# Designing a minibinder for phosphopantetheine adenylyltransferase

The target is phosphopantetheine adenylyltransferase from an unclassified Hydrogenobaculum.

Target sequence: MSQVIYPGTFDPPHLGHLDIVKRASFIFDKVFIAIAKNPHKNPMFEADFRKNLFDKILKAENLKNVYVEIFDTTLVEYAKSKDIKLVIRGVRLFTDFEYELQISMSNYILGGIETLFMMPSQEHIHISSTIVRDLIRYKASLKGFVHPIIEKDVLLS

Starting binder: MDIKALLKVLESLYDEEFFAALALIGGEYYLIVYRPKNALDKIKDKKKVKKFKKIISKVFNIIEIEEIEGENSFYFVFKLSEKKKN

Predicted starting complex, target first:
Amino acid sequence: MSQVIYPGTFDPPHLGHLDIVKRASFIFDKVFIAIAKNPHKNPMFEADFRKNLFDKILKAENLKNVYVEIFDTTLVEYAKSKDIKLVIRGVRLFTDFEYELQISMSNYILGGIETLFMMPSQEHIHISSTIVRDLIRYKASLKGFVHPIIEKDVLLS
Amino acid sequence: MDIKALLKVLESLYDEEFFAALALIGGEYYLIVYRPKNALDKIKDKKKVKKFKKIISKVFNIIEIEEIEGENSFYFVFKLSEKKKN
């Protein structure tokens, strides 16, 4: 049984994240979306709300082999608790890649964690959490950036 | 492309000085083998890259190999395709 962890802040979940989740759901028997409860940056949304948003998306997309969990430990500790040694990291640009490879190196040294890097399709490569949060702050349209099922939720809160 | 075969190859690429990662970009799979520049005096890696080629080519065709000097590491990127069945 092949299993993978897709860790991140997901603040909020957007179509770039969903692109990667869908690809992973076709490749692996189980996908664990792991939401970091206390990221370095102050999140726009609380972890339980971010989990609820993803749960709605997964239900709407009928992705039955994808699970959402919140973790408040290191990624290595979380991965160990699941007995999973493979994580997905999303990359948008090659300039991101070197920093992500340094993190991948650290995760391998600390816990034998291997990394699968995935890039969203050309249709979603332009979507970043920073852009999405700006659209929310200015009450701008989220069409084409987040899943329709959660548009009202993120704009009302 | 068989993800279990890719992951087994990935595991076999790690050694004392090298790390490995897998990437799926534009529908194509890449194996990335890399090491920190801290071992720069040990950069004569032709024998190691030849070893990696042998390991990878047992399972996959290597379409392209790109050598990249990054800020902190040296990277050897292997673009893969499935071997054809006759």

All structures here, and every rise or fall in binding, come from computation and have not been checked by experiment.

## 1. What does Ala23Gly do in the binder's first strand?

Predicted affinity is lower. Ala23 only grazes the target's Leu116 and Phe117, yet with glycine the binder cannot be placed reliably. Glycine's flexibility may loosen a strand that pairs with the target's backbone.

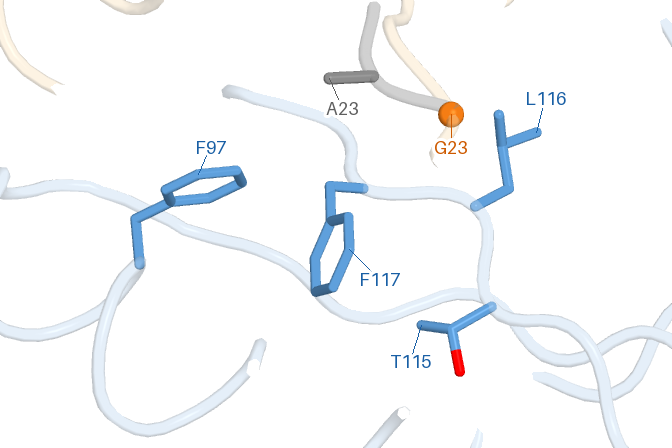
Ala23Gly near the target's Phe97, Thr115, Leu116 and Phe117, with the old side chain gray, the new one orange and target residues blue. In every panel, a dashed line is a polar contact in that particular model; a bond that most other predictions lack is treated as absent in the text.

## 2. How does the binder fare with Leu7Tyr, Glu11Gln and Asn72His?

The modelled interaction gets weaker. In the first helix, Leu7 rests against the target's Leu86 and Glu11 lies near its like-charged Glu114, while loop residue Asn72 hydrogen-bonds to its Glu98. The variant's position is uncertain, and no single change can be blamed.

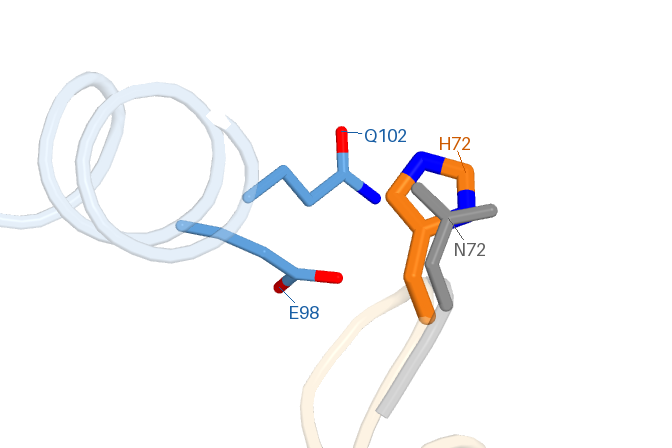
Asn72His beside the target's Glu98 and Gln102.

## 3. What happens with Ala21Gln in the first strand?

This variant is expected to be a weaker binder. Ala21 sits against the target's Phe117, whereas glutamine yields no dependable arrangement. A longer, polar side chain may fit poorly beside that ring.

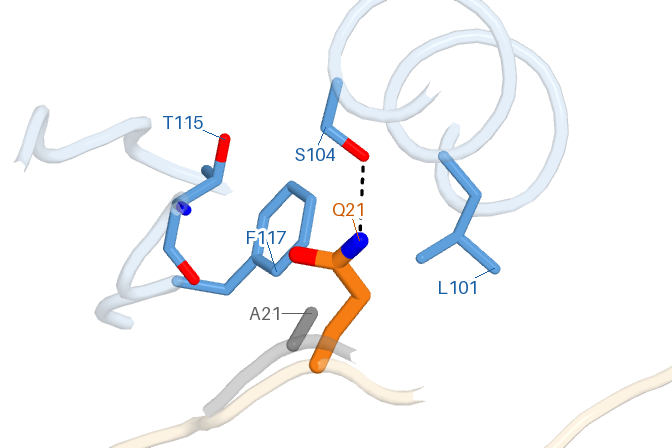
Ala21Gln with the target's Leu101, Ser104, Thr115 and Phe117.

## 4. What about Ile25Val, further along that strand?

Predicted affinity is about the same, and the starting design remains the current lead. Isoleucine touches the target's Phe94 and Met119; the shorter valine reaches only Met119. That contact with Phe94 apparently contributes little.

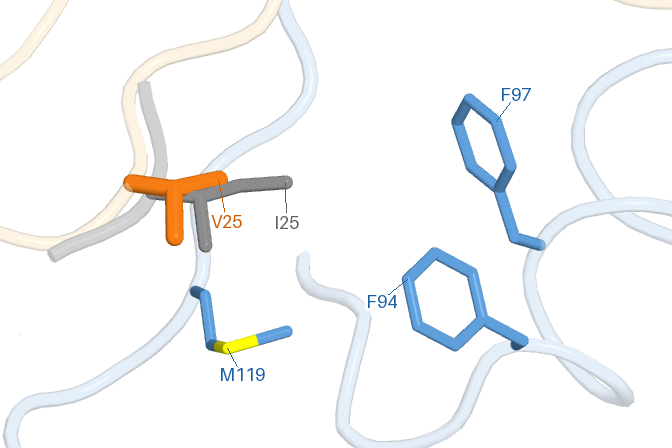
Ile25Val near the target's Phe94, Phe97 and Met119.

## 5. What comes of combining Tyr14Phe, Leu24Val and Glu71Gly?

The modelled interaction gets weaker. Beforehand, loop residue Tyr14 lies against the target's Tyr108 and Glu114, strand residue Leu24 pairs backbones with its Phe117, and loop residue Glu71 makes a backbone hydrogen bond to its Glu98. Afterwards the binding geometry is unclear, and the three effects cannot be separated.

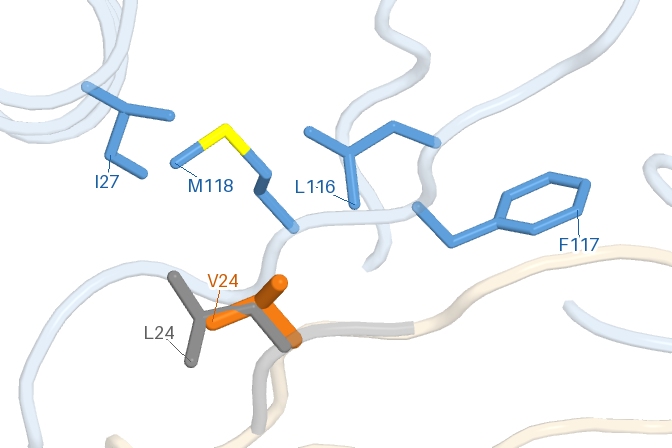
Leu24Val, laid onto the earlier design's pose, with the target's Ile27, Leu116, Phe117 and Met118.

## 6. And Leu24Arg with Ile32Ser and Pro36Arg?

Predicted affinity is much lower, with no trustworthy placement of the binder. Leu24 pairs with the target's Phe117, while Ile32 and Pro36 in the second strand cover its Phe97 and Met105. Bringing charged and polar groups to this oily surface is plausibly costly, though each change's share is unknown.

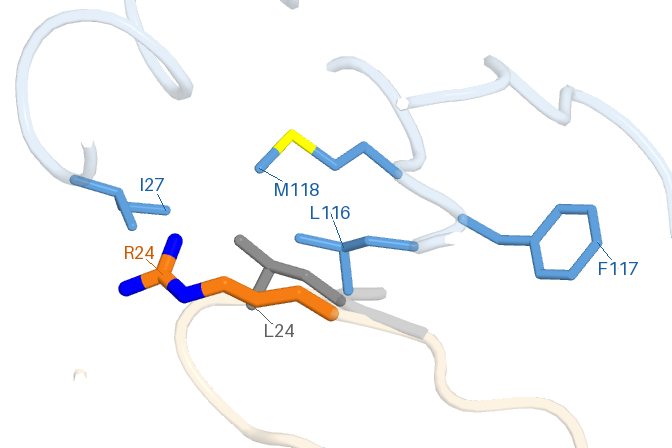
Leu24Arg with the target's Ile27, Leu116, Phe117 and Met118.

## 7. Does Leu10Met in the first helix make a difference?

The modelled interaction holds roughly steady, and the change is not kept. Methionine leans on the target's Glu114 as leucine does, so either hydrophobic side chain seems adequate. The binder's Glu11 is no longer close to Glu114, without evident benefit.

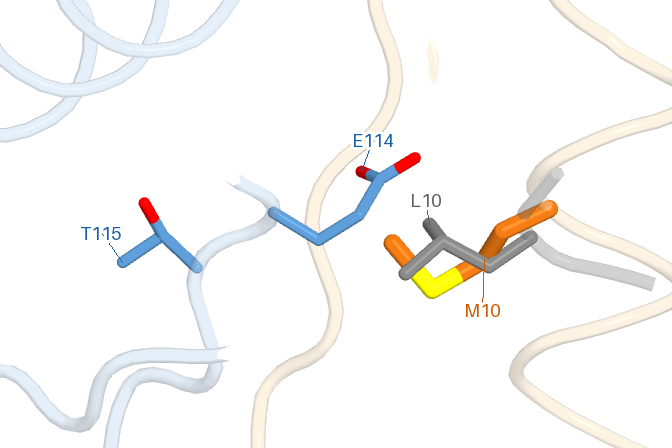
Leu10Met beside the target's Glu114 and Thr115.

## 8. Where does Leu22Phe, in the first strand, lead?

To an expected weaker binder. Leu22 forms backbone hydrogen bonds with the target's Thr115 and Phe117, and its side chain meets Leu116. Phenylalanine leaves the binder's position in doubt, perhaps because its rigid ring crowds the paired strands.

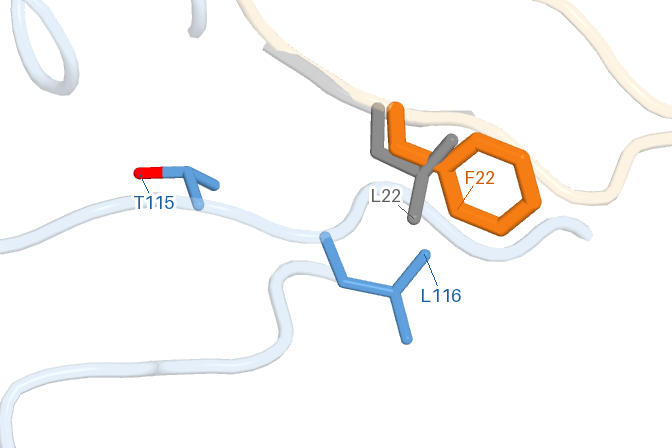
Leu22Phe, laid onto the earlier design's pose, with the target's Thr115 and Leu116.

## 9. What is the effect of Glu71His in the loop?

Predicted affinity is higher, and this variant becomes the current lead. Both residues hydrogen-bond through their backbone to the target's Glu98, so the contacts do not explain the gain.

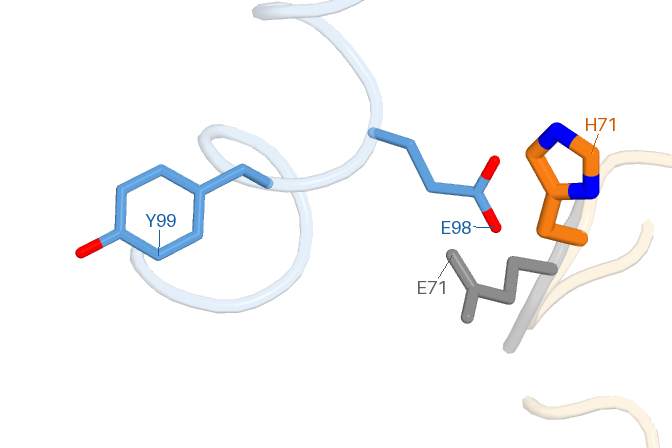
Glu71His near the target's Glu98 and Tyr99.

## 10. How does Ile25Phe compare in the first strand?

The modelled interaction gets stronger, and the change is carried forward. In the design it replaces, Ile25 has firm contact only with the target's Met119. Phenylalanine also reaches Phe94, Phe97, Phe117 and Met118. Its ring likely fills an aromatic and methionine-rich patch that isoleucine and valine leave partly uncovered.

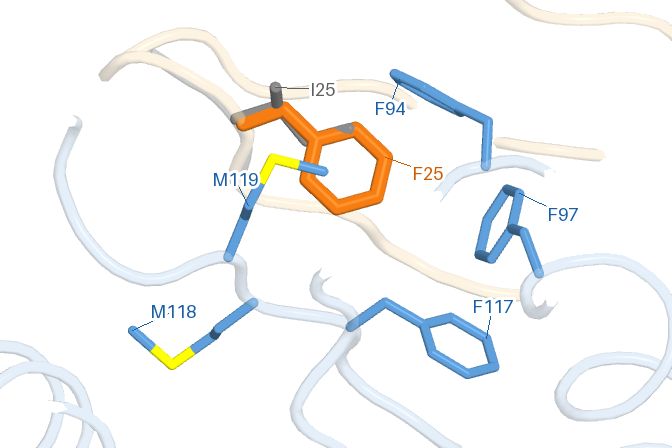
Ile25Phe among the target's Phe94, Phe97, Phe117, Met118 and Met119.

## 11. What follows from Glu11Val in the first helix?

This design is expected to be a much weaker binder. Either residue merely brushes the target's Glu114, but the binder's Leu22 loses its backbone hydrogen bond to the target's Thr115. Valine, branched close to the backbone, suits helices poorly and may disturb the neighbouring strand indirectly.

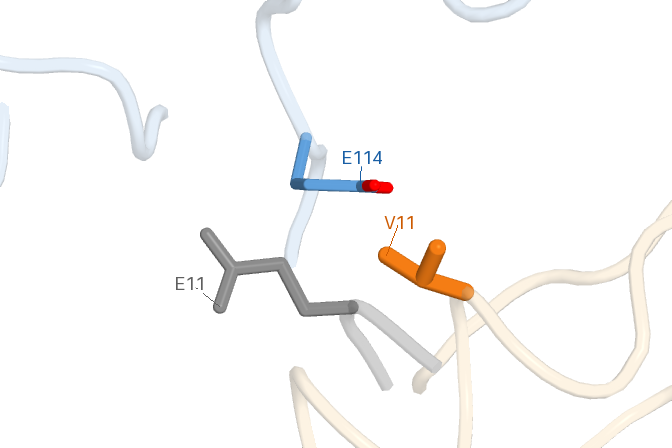
Glu11Val near the target's Glu114.

## 12. What does Ser73Leu do in the fourth strand?

Predicted affinity is higher, giving a new current lead. Serine scarcely reaches the target's Glu98. Leucine makes a backbone hydrogen bond to it and nestles against Glu98, Leu101 and Gln102. The binder's Ile32 also gains contact with Leu101, while its Tyr75 loses both a hydrogen bond and packing with Glu98. Fuller coverage of this target helix probably outweighs those losses.

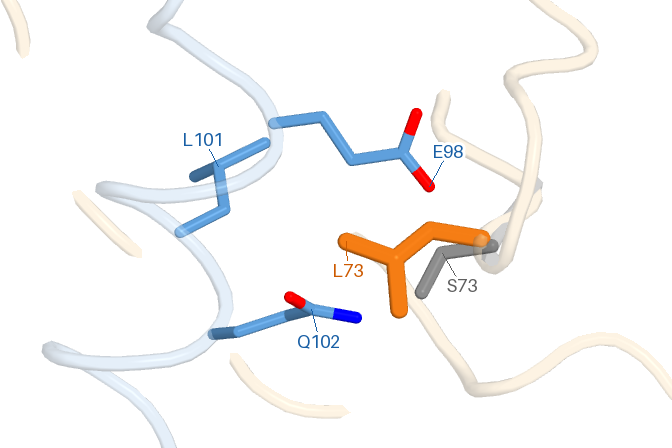
Ser73Leu with the target's Glu98, Leu101 and Gln102.

## 13. What do Tyr29Trp, Tyr34Phe and Asn72Glu do together?

The result is expected to be a stronger binder, and all three changes stay. In the second strand, Tyr29 hardly meets the target's Ile27, whereas tryptophan lies against Ile27 and Leu116. Phe34 keeps tyrosine's packing with the target's Leu101 and Met105 but gives up the hydrogen bonds to their backbone. In the loop, Glu72 retains the backbone bond to the target's Glu98. Added hydrophobic contact may help, but no change is tested alone.

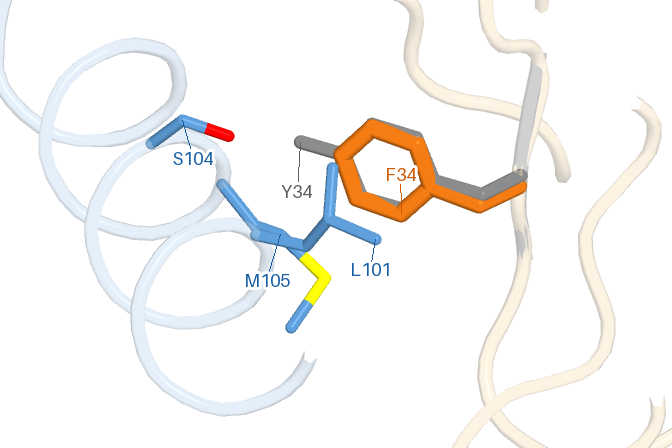
Tyr34Phe with the target's Leu101, Ser104 and Met105.

## 14. Does Lys85Ser, at the binder's tail, matter?

Predicted affinity is essentially unchanged, so lysine stays. Neither residue makes lasting contact with the target, which fits a position outside the interface.

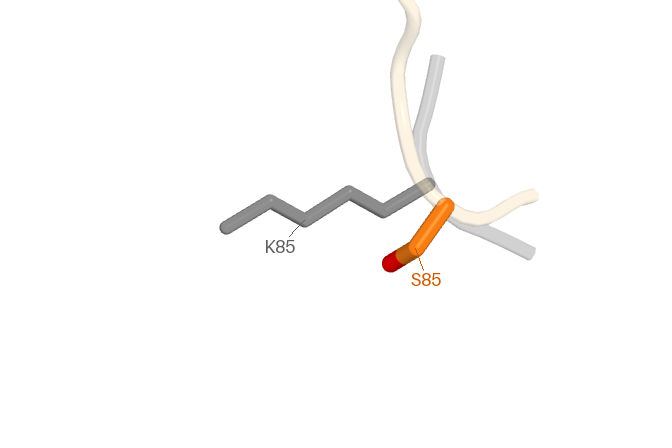
Lys85Ser, with no target residue close enough to draw.

## 15. What happens when His71Glu restores the original loop residue?

The modelled interaction stays about level, and the current lead keeps histidine. The backbone bond to the target's Glu98 persists either way. Histidine's earlier advantage does not show here, so it may depend on the surrounding residues, which have since changed.

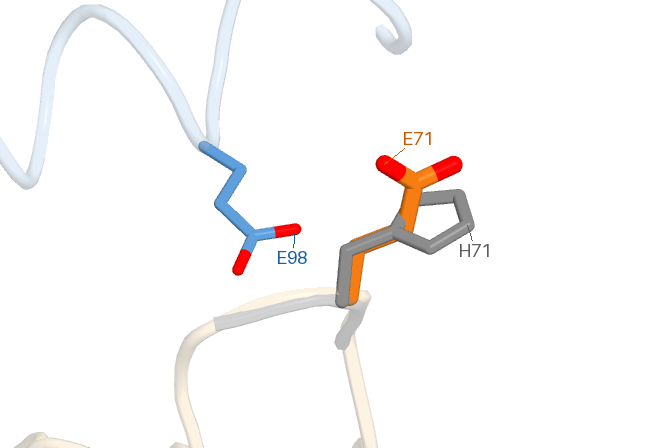
His71Glu beside the target's Glu98.

## 16. What about Val33Ala in the second strand?

Predicted affinity is lower, although neither residue steadily touches the target. The binder's Tyr75 regains contact with the target's Glu98, while its Glu11 loses a salt bridge with the target's Lys85. Valine may support the binder's own fold, so trimming it could shift distant contacts.

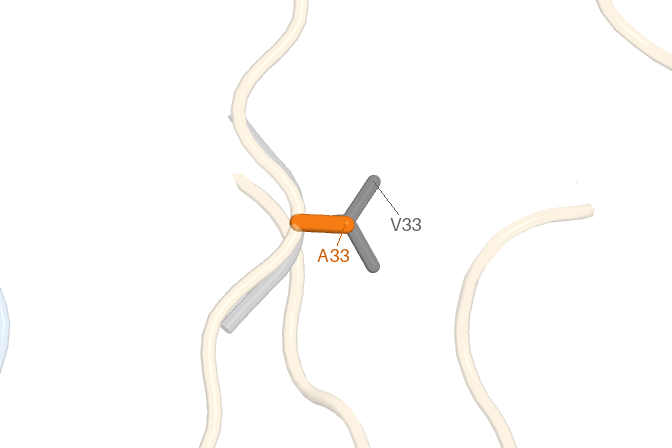
Val33Ala, with no target residue near enough to show.

## 17. How does the charge reversal Glu11Lys play out?

The modelled interaction is much the same, and glutamate stays. Glu11 forms a salt bridge with the target's Lys85 but sits near its like-charged Glu114; lysine bridges to Glu114 instead. Trading one ionic partner for another appears to be an even exchange.

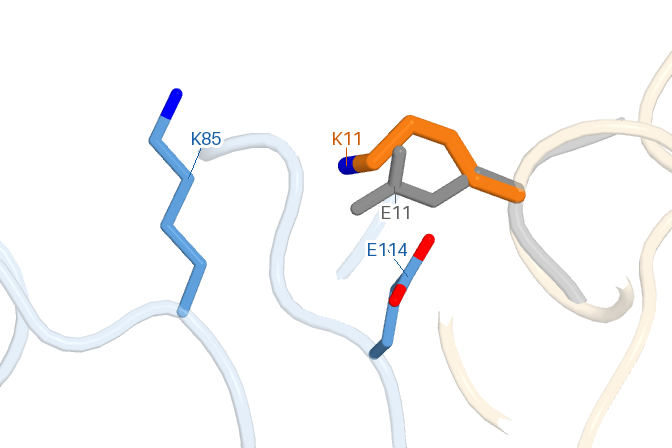
Glu11Lys with the target's Lys85 and Glu114.

## The overall best design

The design from trial 13 is the best, with much higher predicted affinity than the start and a confidently modelled interface. It carries Ile25Phe, Tyr29Trp, Tyr34Phe, Glu71His, Asn72Glu and Ser73Leu.

Final binder: MDIKALLKVLESLYDEEFFAALALFGGEWYLIVFRPKNALDKIKDKKKVKKFKKIISKVFNIIEIEEIEGHELFYFVFKLSEKKKN

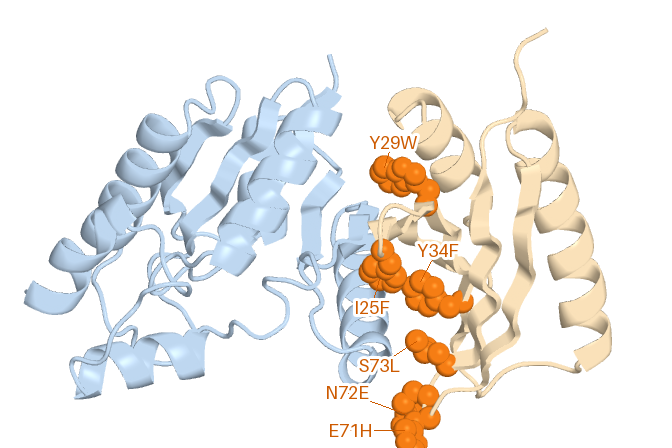
The whole final complex, with the target pale blue, the binder pale orange and side chains that differ from the start as orange spheres.

## What this target wants from a binder

The predictions favor a strand whose backbone pairs with the target's Thr115 and Phe117 through binder positions 22 and 24. Along it, they prefer small alanine at 21, leucine at 22 and a large aromatic ring at 25, reaching the target's Phe94, Phe97 and Met119.

They also favor hydrophobic coverage of the target's helical surface from Phe97 to Ile109, supplied by the binder's Phe19, Ile32, Phe34, Pro36 and Leu73. Binder positions 71 to 73 hold the target's Glu98 through backbone hydrogen bonds. Ile3 and Trp29 cover the target's Ile27, though neither is tested alone. Position 11 accepts a long side chain of either charge.

The predictions disfavor glycine at binder position 23, glutamine at 21, phenylalanine at 22, valine at 11 and alanine at 33, as well as charged or polar residues introduced together at 24, 32 and 36. Even positions with little or no target contact deserve care, since they may hold the binding surface in shape.